The target is the HTH-type transcriptional regulator SarZ from Lactobacillales.

Target sequence: MTTHVHIADQLCFSTYNVNRLFNKFYQEALAPYKLTYSQYLLLTALWENDHQELRDLGEVLHLKSNTLTPLVKRMEQRGWVSRTRPDDKRRLIVNLTDKAKASEEPIHEELATCLGRRHMSYEDYQQALALNQKFIAAFNE

Starting nanobody, numbered sequentially along the chain: QLQLVESGGGLVQAGGSMRLSCAASRNIEYHAVGWHRQAPGKQRELVAKIYNEEINYADSVKGRFTISRDNTKNTVYLQMNSLKVEDTAVYYCAAPALLVGKTYWGQGTQVTVSS

Predicted structure:
């Protein structure tokens, strides 16, 4: 008996496709702010804890320095963050600007509006998040 | 910051009715909003939630409690009928922001059902 593999039945491909569709969702939702998803994640990390070292942001976001540094530079140029070096010039601190602080609630409201216009079940969302957390834990063993 | 203020709690006799209100500081039409309760010595439990057209109730309150929303007033209601002594708890309004992983909570309002 020969079993055929259907790509749509593979969990890895499903996860890949969901990620691609979430990126498209965020691109649409963040368009009024001209933010990419990666830029939004940087802001999210700083909205949780402002004044973080660049290397700590890399760990939180799972981004290497060759990706993170240009991201932060671009966000600084657009007035979202600032970079400072305290007494030891080896530590680079990334800080929210007043623009970024004022934008947290409007951005969260835009995301809520965009998600609410989808037919996403609250329960399905919560179950998917819980399953993702289990996979993350298992794969980090 | 989104603020939620509960009102309408108090003392009521068993078999009575009470309506709780959760007033939001801004539009919550696209937010999931839930009522939770915590009885003395017990863990907080979800009682009812509303999200878009999706409404869910805990089994213990089905048929007695009704959640509803008035988006013009940024307010979510919990109508509680046929109240029982075991419904005595502090009732909290909550609005989780699903994509953000943040939940906004009210201060709570006490509901006491006397026999």
């Amino acid at each position: 008996m020969t079993t055929h593999v259907h790509i749509a039945d593979q969990l890895c491909f499903s996860t890949y496709n969901v990620n691609r569709l979430f990126n498209k969702f965020y691109q649409e939702a963040l368009a009024p702010y001209k933010l990419t998803y990666s830029q939004y994640l940087l802001l999210t990390a700083l909205w949780e804890n402002d004044h973080q070292e660049l290397r700590d942001l890399g760990e939180v976001l799972h981004l290497k320095s060759n990706t993170l540094t240009p991201l932060v530079k671009r966000m600084e140029q657009r007035g979202w963050v600032s970079r400072t070096r305290p007494d030891d010039k080896r530590r680079l601190i990334v800080n929210l600007t007043d623009k970024a602080k004022a934008s947290e609630e409007p951005i969260h409201e835009e995301l809520a509006t965009c998600l609410g216009r989808r037919h996403m079940s609250y329960e399905d969302y919560q179950q998917a998040l819980a399953l993702n957390q289990k996979f993350i834990a298992a794969f980090n063993e | 910051q989104l603020q939620l203020v509960e009102s309408g709690g108090g003392l009521v006799q068993a078999g009575g009715s009470m309506r709780l209100s959760c007033a939001a500081s801004r539009n919550i039409e696209y937010h999931a909003v839930g009522w939770h309760r915590q009885a003395p010595g017990k863990q907080r439990e979800l009682v009812a939630k509303i999200y878009n057209e999706e409404i869910n109730y805990a089994d213990s309150v089905k048929g007695r409690f009704t959640i509803s929303r008035d988006n013009t007033k940024n307010t979510v209601y919990l109508q509680m009928n046929s109240l029982k002594v075991e419904d005595t708890a502090v009732y909290y309004c909550a609005a989780p922001a699903l994509l953000v992983g943040k939940t906004y909570w009210g201060q709570g309002t006490q509901v006491t059902v006397s026999s």

All structures and binding effects described here are computed predictions that await testing by experiment.

## Round 1: position 99

L99→V, in the binder's CDR3 loop, is expected to hurt binding. The leucine sits in a hydrophobic cluster formed by target F25, Y26, L111, L115 and Y125, whereas the valine variant cannot be placed reliably on the target. Valine is also nonpolar, but it branches next to the backbone, at the β-carbon, and that shape may suit the site poorly. The starting design remains the running best.

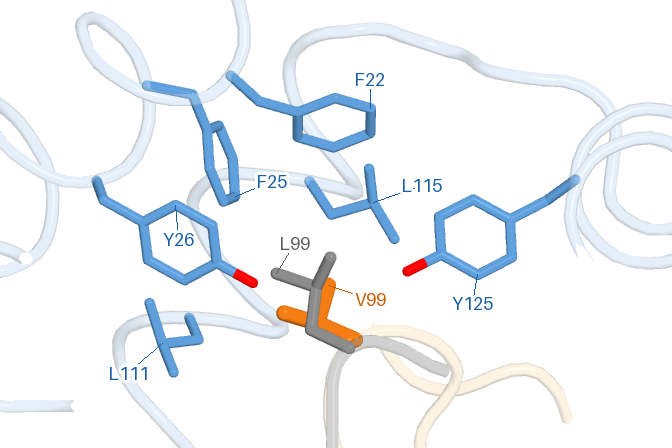
L99→V is shown with target F25, Y26, L111, L115 and Y125, with the old side chain in gray, the new one in orange and target residues in blue. These views use one predicted model apiece and draw its polar contacts as dashes; the text counts only contacts that most of the models share.

## Round 2: position 100

The neighbouring CDR3 mutation, V100→L, is also expected to hurt and is dropped. V100 rests against target H108, and the model finds no dependable binding arrangement once it is replaced. Since both side chains are hydrophobic, leucine's extra length or different branching is a plausible cause.

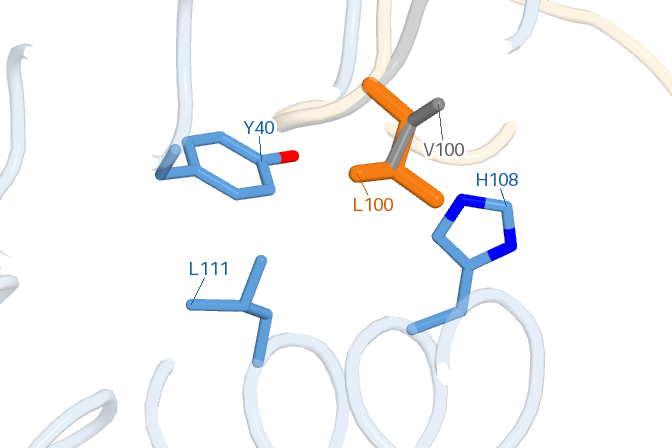
V100→L is shown beside target Y40, H108 and L111.

## Round 3: positions 55 and 98

Together, I55→T + L98→I are expected to hurt, so neither is kept. Binder I55, in CDR2, has no consistent contact with the target. L98, in CDR3, lies against target L115, Y122 and Y125, and its backbone forms a hydrogen bond to Y125. The variant's position on the target is uncertain. Reshaping residue 98 could spoil its fit, but an indirect effect of the polar threonine cannot be excluded.

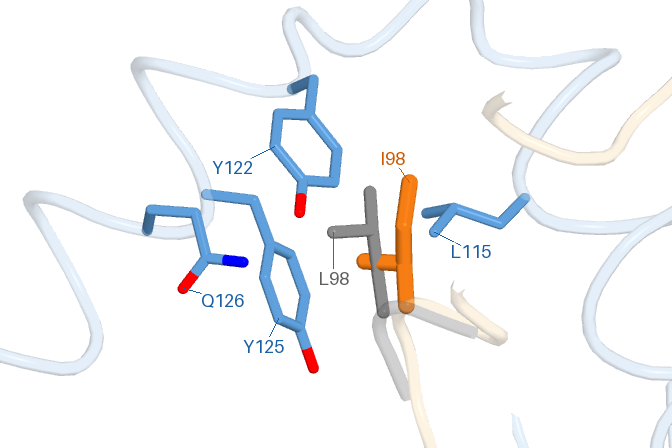
L98→I appears with target L115, Y122, Y125 and Q126.

## Round 4: position 54

In CDR2, E54→V is expected to hurt, and the glutamate stays. It touches target S121 and Y122, forming hydrogen bonds to the serine and to the tyrosine's backbone, although it also lies near the negative charge of target E123. The valine variant yields no trustworthy complex. Valine would remove the repulsion, but its side chain cannot form hydrogen bonds, which suggests that these bonds are worth more than the repulsion costs.

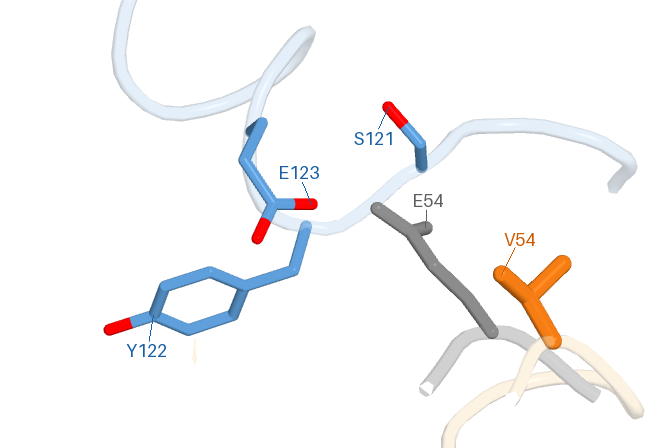
E54→V is shown next to target S121, Y122 and E123.

## Round 5: position 51

The CDR2 mutation Y51→P is expected to hurt, leaving the running best unchanged. Binder Y51 leans on target Y122, a ring also contacted by binder A32, K49, E54 and L98. With proline, the binding mode is unresolved. Removing the aromatic side chain probably costs packing, and proline's restricted backbone may also distort the loop.

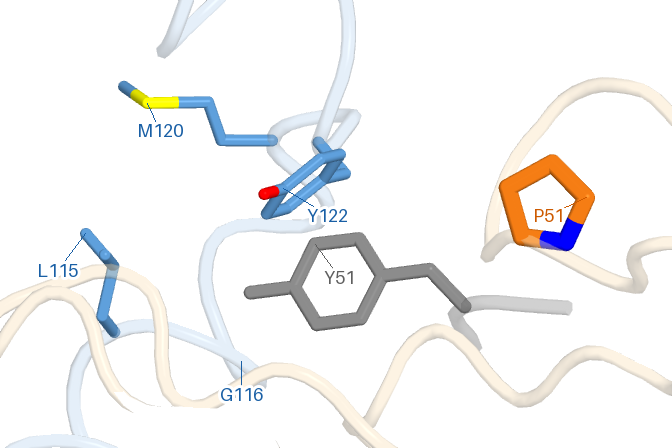
Y51→P is shown with target L115, G116, M120 and Y122.

## Round 6: position 99

L99→P is expected to help, and this variant becomes the running best. Proline contacts the same target residues as leucine did: F25, Y26, L111, L115 and Y125. Elsewhere, binder V100 reaches target L111, binder Y51 reaches target G116, and binder K102 moves its salt bridge from target E104 to E105. Binder L98 gives up its contact with target L115 and its backbone hydrogen bond to Y125. Proline's ring may hold CDR3 in a favourable shape while still presenting a nonpolar surface to the cluster.

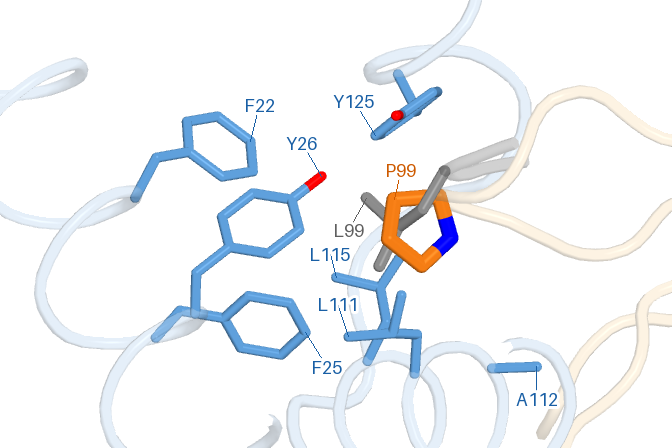
L99→P is shown among target F25, Y26, L111, A112, L115 and Y125.

## Round 7: position 52

N52→L, in CDR2, is expected to make little difference and is not carried forward. The asparagine forms a hydrogen bond to the backbone of target G116 and touches H119, while leucine simply rests against G116. Binder K102 regains its salt bridge to target E104, and binder Y51 loses contact with target G116. These exchanges appear to balance, suggesting that the hydrogen bond is dispensable.

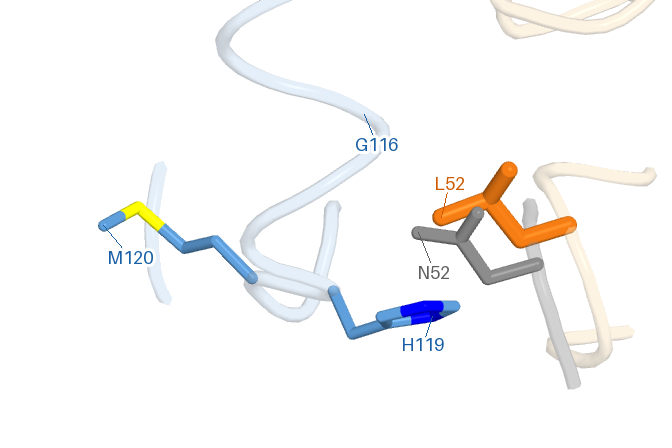
N52→L appears beside target G116, H119 and M120.

## Round 8: position 99

P99→I is expected to hurt substantially, so proline is retained. Proline occupies the hydrophobic cluster around target F25, Y26 and L111, but the isoleucine variant has no well-defined placement. Like valine in round 1, isoleucine is β-branched. The two results suggest that side-chain shape and backbone preference matter here, beyond hydrophobicity alone.

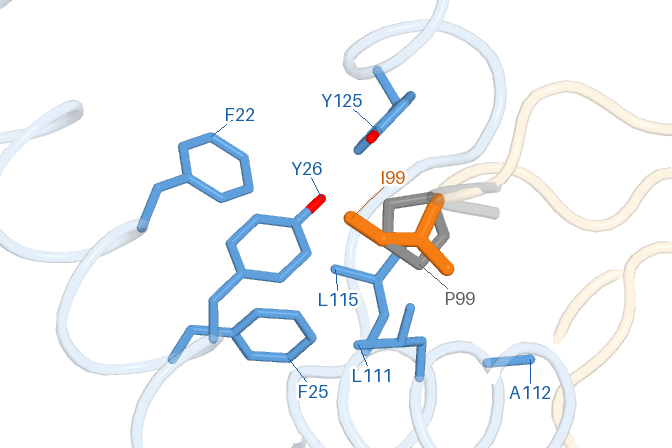
P99→I is shown among target F25, Y26, L111, A112, L115 and Y125.

## Round 9: positions 30 and 104

The pair Y30→H + Y104→R is expected to hurt badly and is set aside. Binder Y30, in CDR1, covers target T113, G116 and R117. Binder Y104, in CDR3, lies against target E105 and forms a hydrogen bond to it. Although arginine could in principle pair with that glutamate, no reliable complex emerges. Losing either tyrosine's broad ring may be responsible, and the two effects cannot be separated.

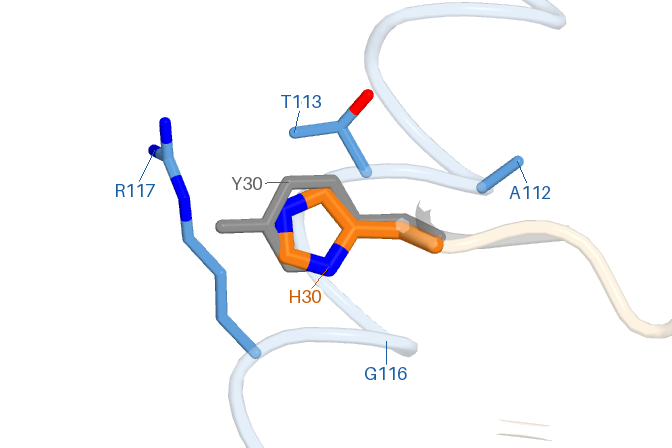
Y30→H is shown with target A112, T113, G116 and R117, with the variant superimposed on the earlier design's pose.

## Round 10: positions 31 and 32

Two adjacent CDR1 mutations, H31→K + A32→V, are expected to hurt considerably, and both are discarded. In the running best, H31 forms a hydrogen bond to target E109 and A32 touches target Y122. The variant's contacts cannot be assigned with confidence. Valine may crowd the closely surrounded Y122, or the flexible lysine may substitute poorly for a ring despite its complementary charge.

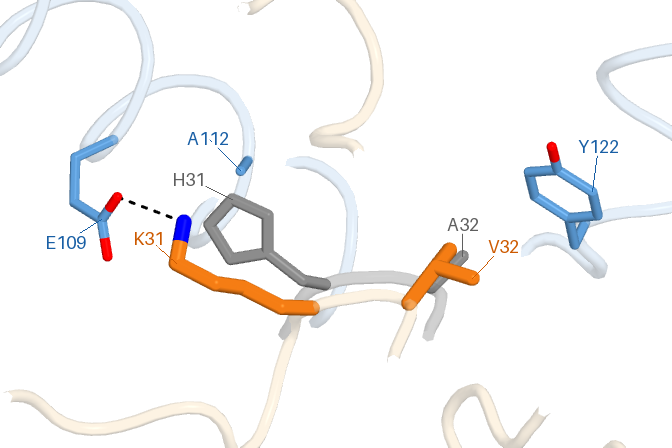
H31→K + A32→V are shown with target E109, A112 and Y122.

## Round 11: position 26

R26→Y, in CDR1, is expected to hurt greatly, and the running best keeps its arginine. That residue forms salt bridges with target E105 and E109, which lie about one helical turn apart. The model cannot settle on a position for the tyrosine variant. The likely cause is the loss of a positive charge facing this acidic stretch.

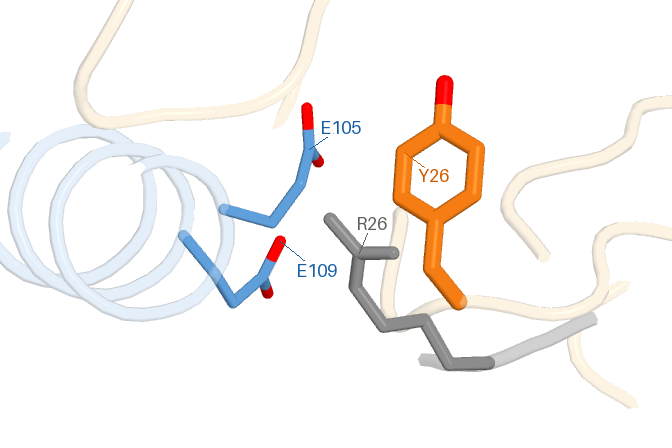
R26→Y is shown near target E105 and E109, with the variant overlaid on the earlier design's pose.

## Round 12: positions 26 and 98

Combining R26→S + L98→V is likewise expected to hurt severely, and neither is adopted. Binder R26 pairs with target E105 and E109, while binder L98 contacts target Y122 and Y125. How the variant would sit is unclear. Serine removes the charge, as in round 11, and valine introduces β-branching at 98, as in round 3. Either or both could account for the result.

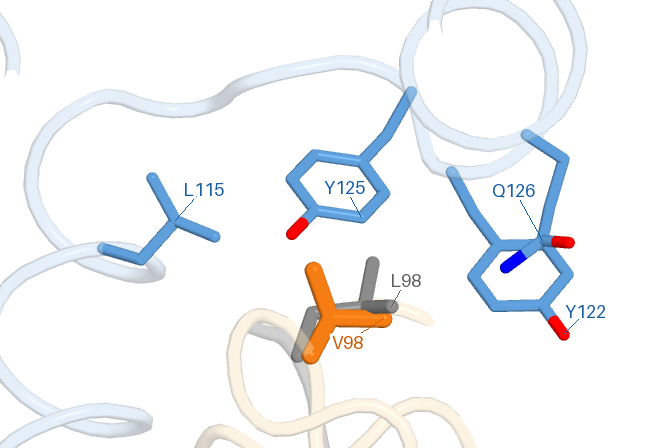
L98→V appears with target L115, Y122, Y125 and Q126.

## Round 13: position 51

Y51→I is expected to hurt by a wide margin, so the tyrosine remains. It contacts target G116 and Y122 in the running best, while the isoleucine variant lacks a convincing bound arrangement. Both proline and isoleucine fare poorly at this CDR2 position, which points to a preference for a large, flat aromatic side chain.

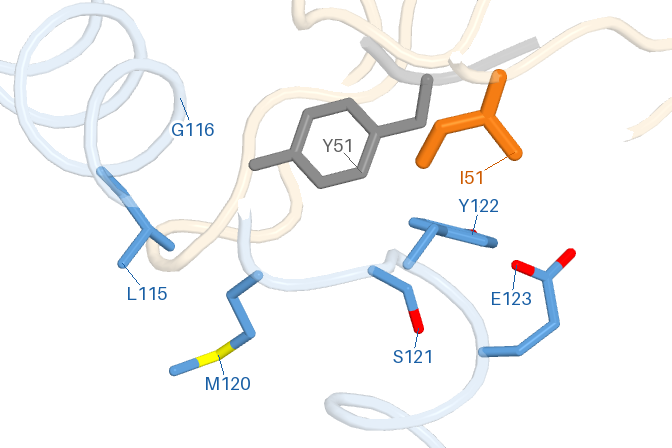
Y51→I is shown with target L115, G116, M120, S121, Y122 and E123.

## Round 14: positions 31 and 52

H31→Y + N52→L is expected to help, and both mutations join P99 in the running best. Binder residue 31 trades its hydrogen bond to target E109 for packing against A112. Binder residue 52 exchanges its hydrogen bond to the target G116 backbone and its H119 contact for packing against G116.

CDR3 adjusts as well. Binder L98 recovers its contact with target L115 and its backbone hydrogen bond to Y125. Binder P99 gains a backbone hydrogen bond to target Y26 and loses contact with Y125. Because N52→L alone is roughly neutral on the same background, the gain probably depends on the tyrosine, either by itself or together with the leucine.

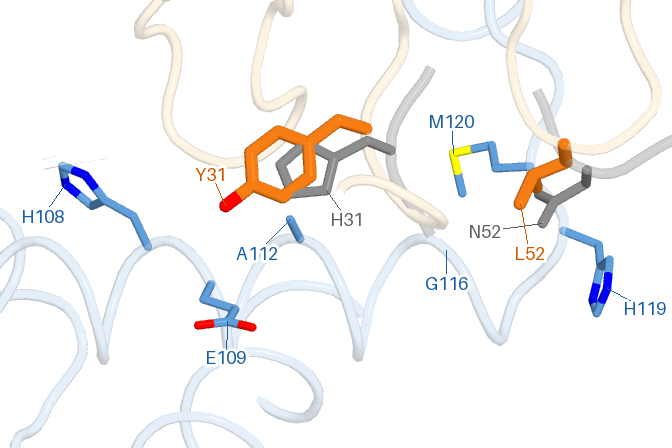
H31→Y + N52→L are shown with target H108, E109, A112, G116, H119 and M120.

## Round 15: position 96

In CDR3, P96→F is expected to help and enters the running best. The proline only grazes target Y122, and the phenylalanine makes similarly marginal contact with Y122 and Q126, so direct contacts do not explain the gain. Farther away, binder Y31 adds a hydrogen bond to the backbone of target E109. Binder R26 shifts its packing from target E109 to E105 and P106, losing the E105 salt bridge but keeping the one to E109. The benefit may come from a repositioning of the loops.

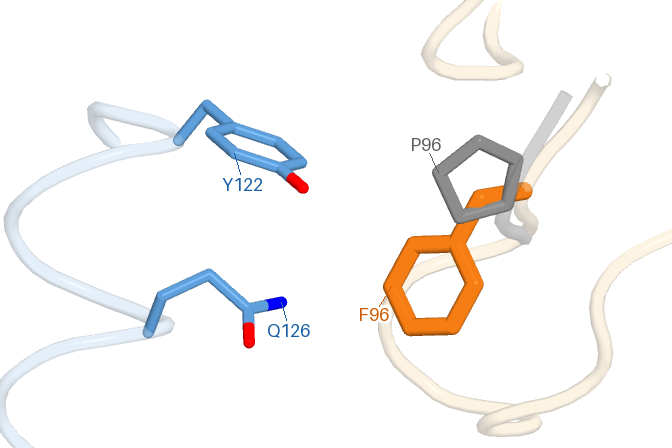
P96→F is shown beside target Y122 and Q126.

## Overall best design and target preferences

The best design carries H31→Y + N52→L + P96→F + L99→P. Together these mutations are expected to help greatly relative to the start, and the interface is predicted with confidence.

Final sequence: QLQLVESGGGLVQAGGSMRLSCAASRNIEYYAVGWHRQAPGKQRELVAKIYLEEINYADSVKGRFTISRDNTKNTVYLQMNSLKVEDTAVYYCAAFALPVGKTYWGQGTQVTVSS

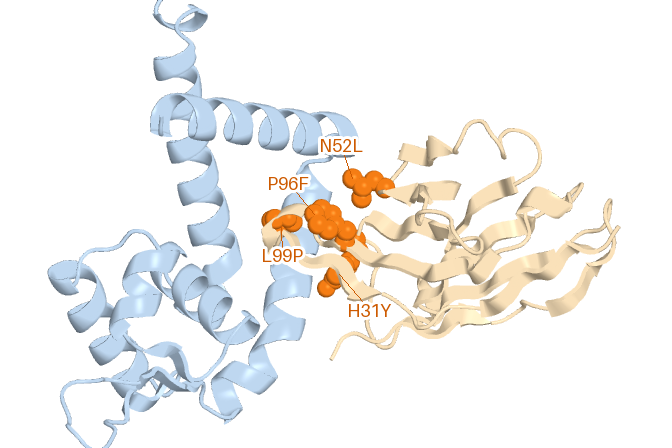
The whole final complex is shown with the target in pale blue, the binder in pale orange and the side chains that differ from the start as orange spheres.

The predictions favor a nonpolar CDR3 segment of a particular shape. Proline at binder position 99 suits the cluster of target F25, Y26, L111, A112 and L115. It is flanked by leucine at 98, against target L115, Y122 and Y125, and valine at 100, against target H108 and L111. Around target Y122, the preferred binder residues are an aromatic Y51 and a hydrogen-bonding E54, with the small A32 retained.

Along the target's acidic helix, the predictions favor positive charges and hydrogen-bond donors: binder R26 facing target E109, binder K102 facing target E104, and binder Y104 facing target E105 and H108. Binder tyrosines at 30 and 31 cover the adjoining surface around target A112. Binder position 52 accepts asparagine or leucine, and phenylalanine is preferred to proline at 96 despite little direct contact.

The changes predicted to weaken binding, and so best avoided, are β-branched residues at 99, leucine at 100, and removal of the charge at 26, the aromatic ring at 51 or the polar side chain at 54. The evidence against β-branching at 32 and 98, and against H30, K31, T55 and R104 in the binder, is less direct because each appears only in a pair of mutations.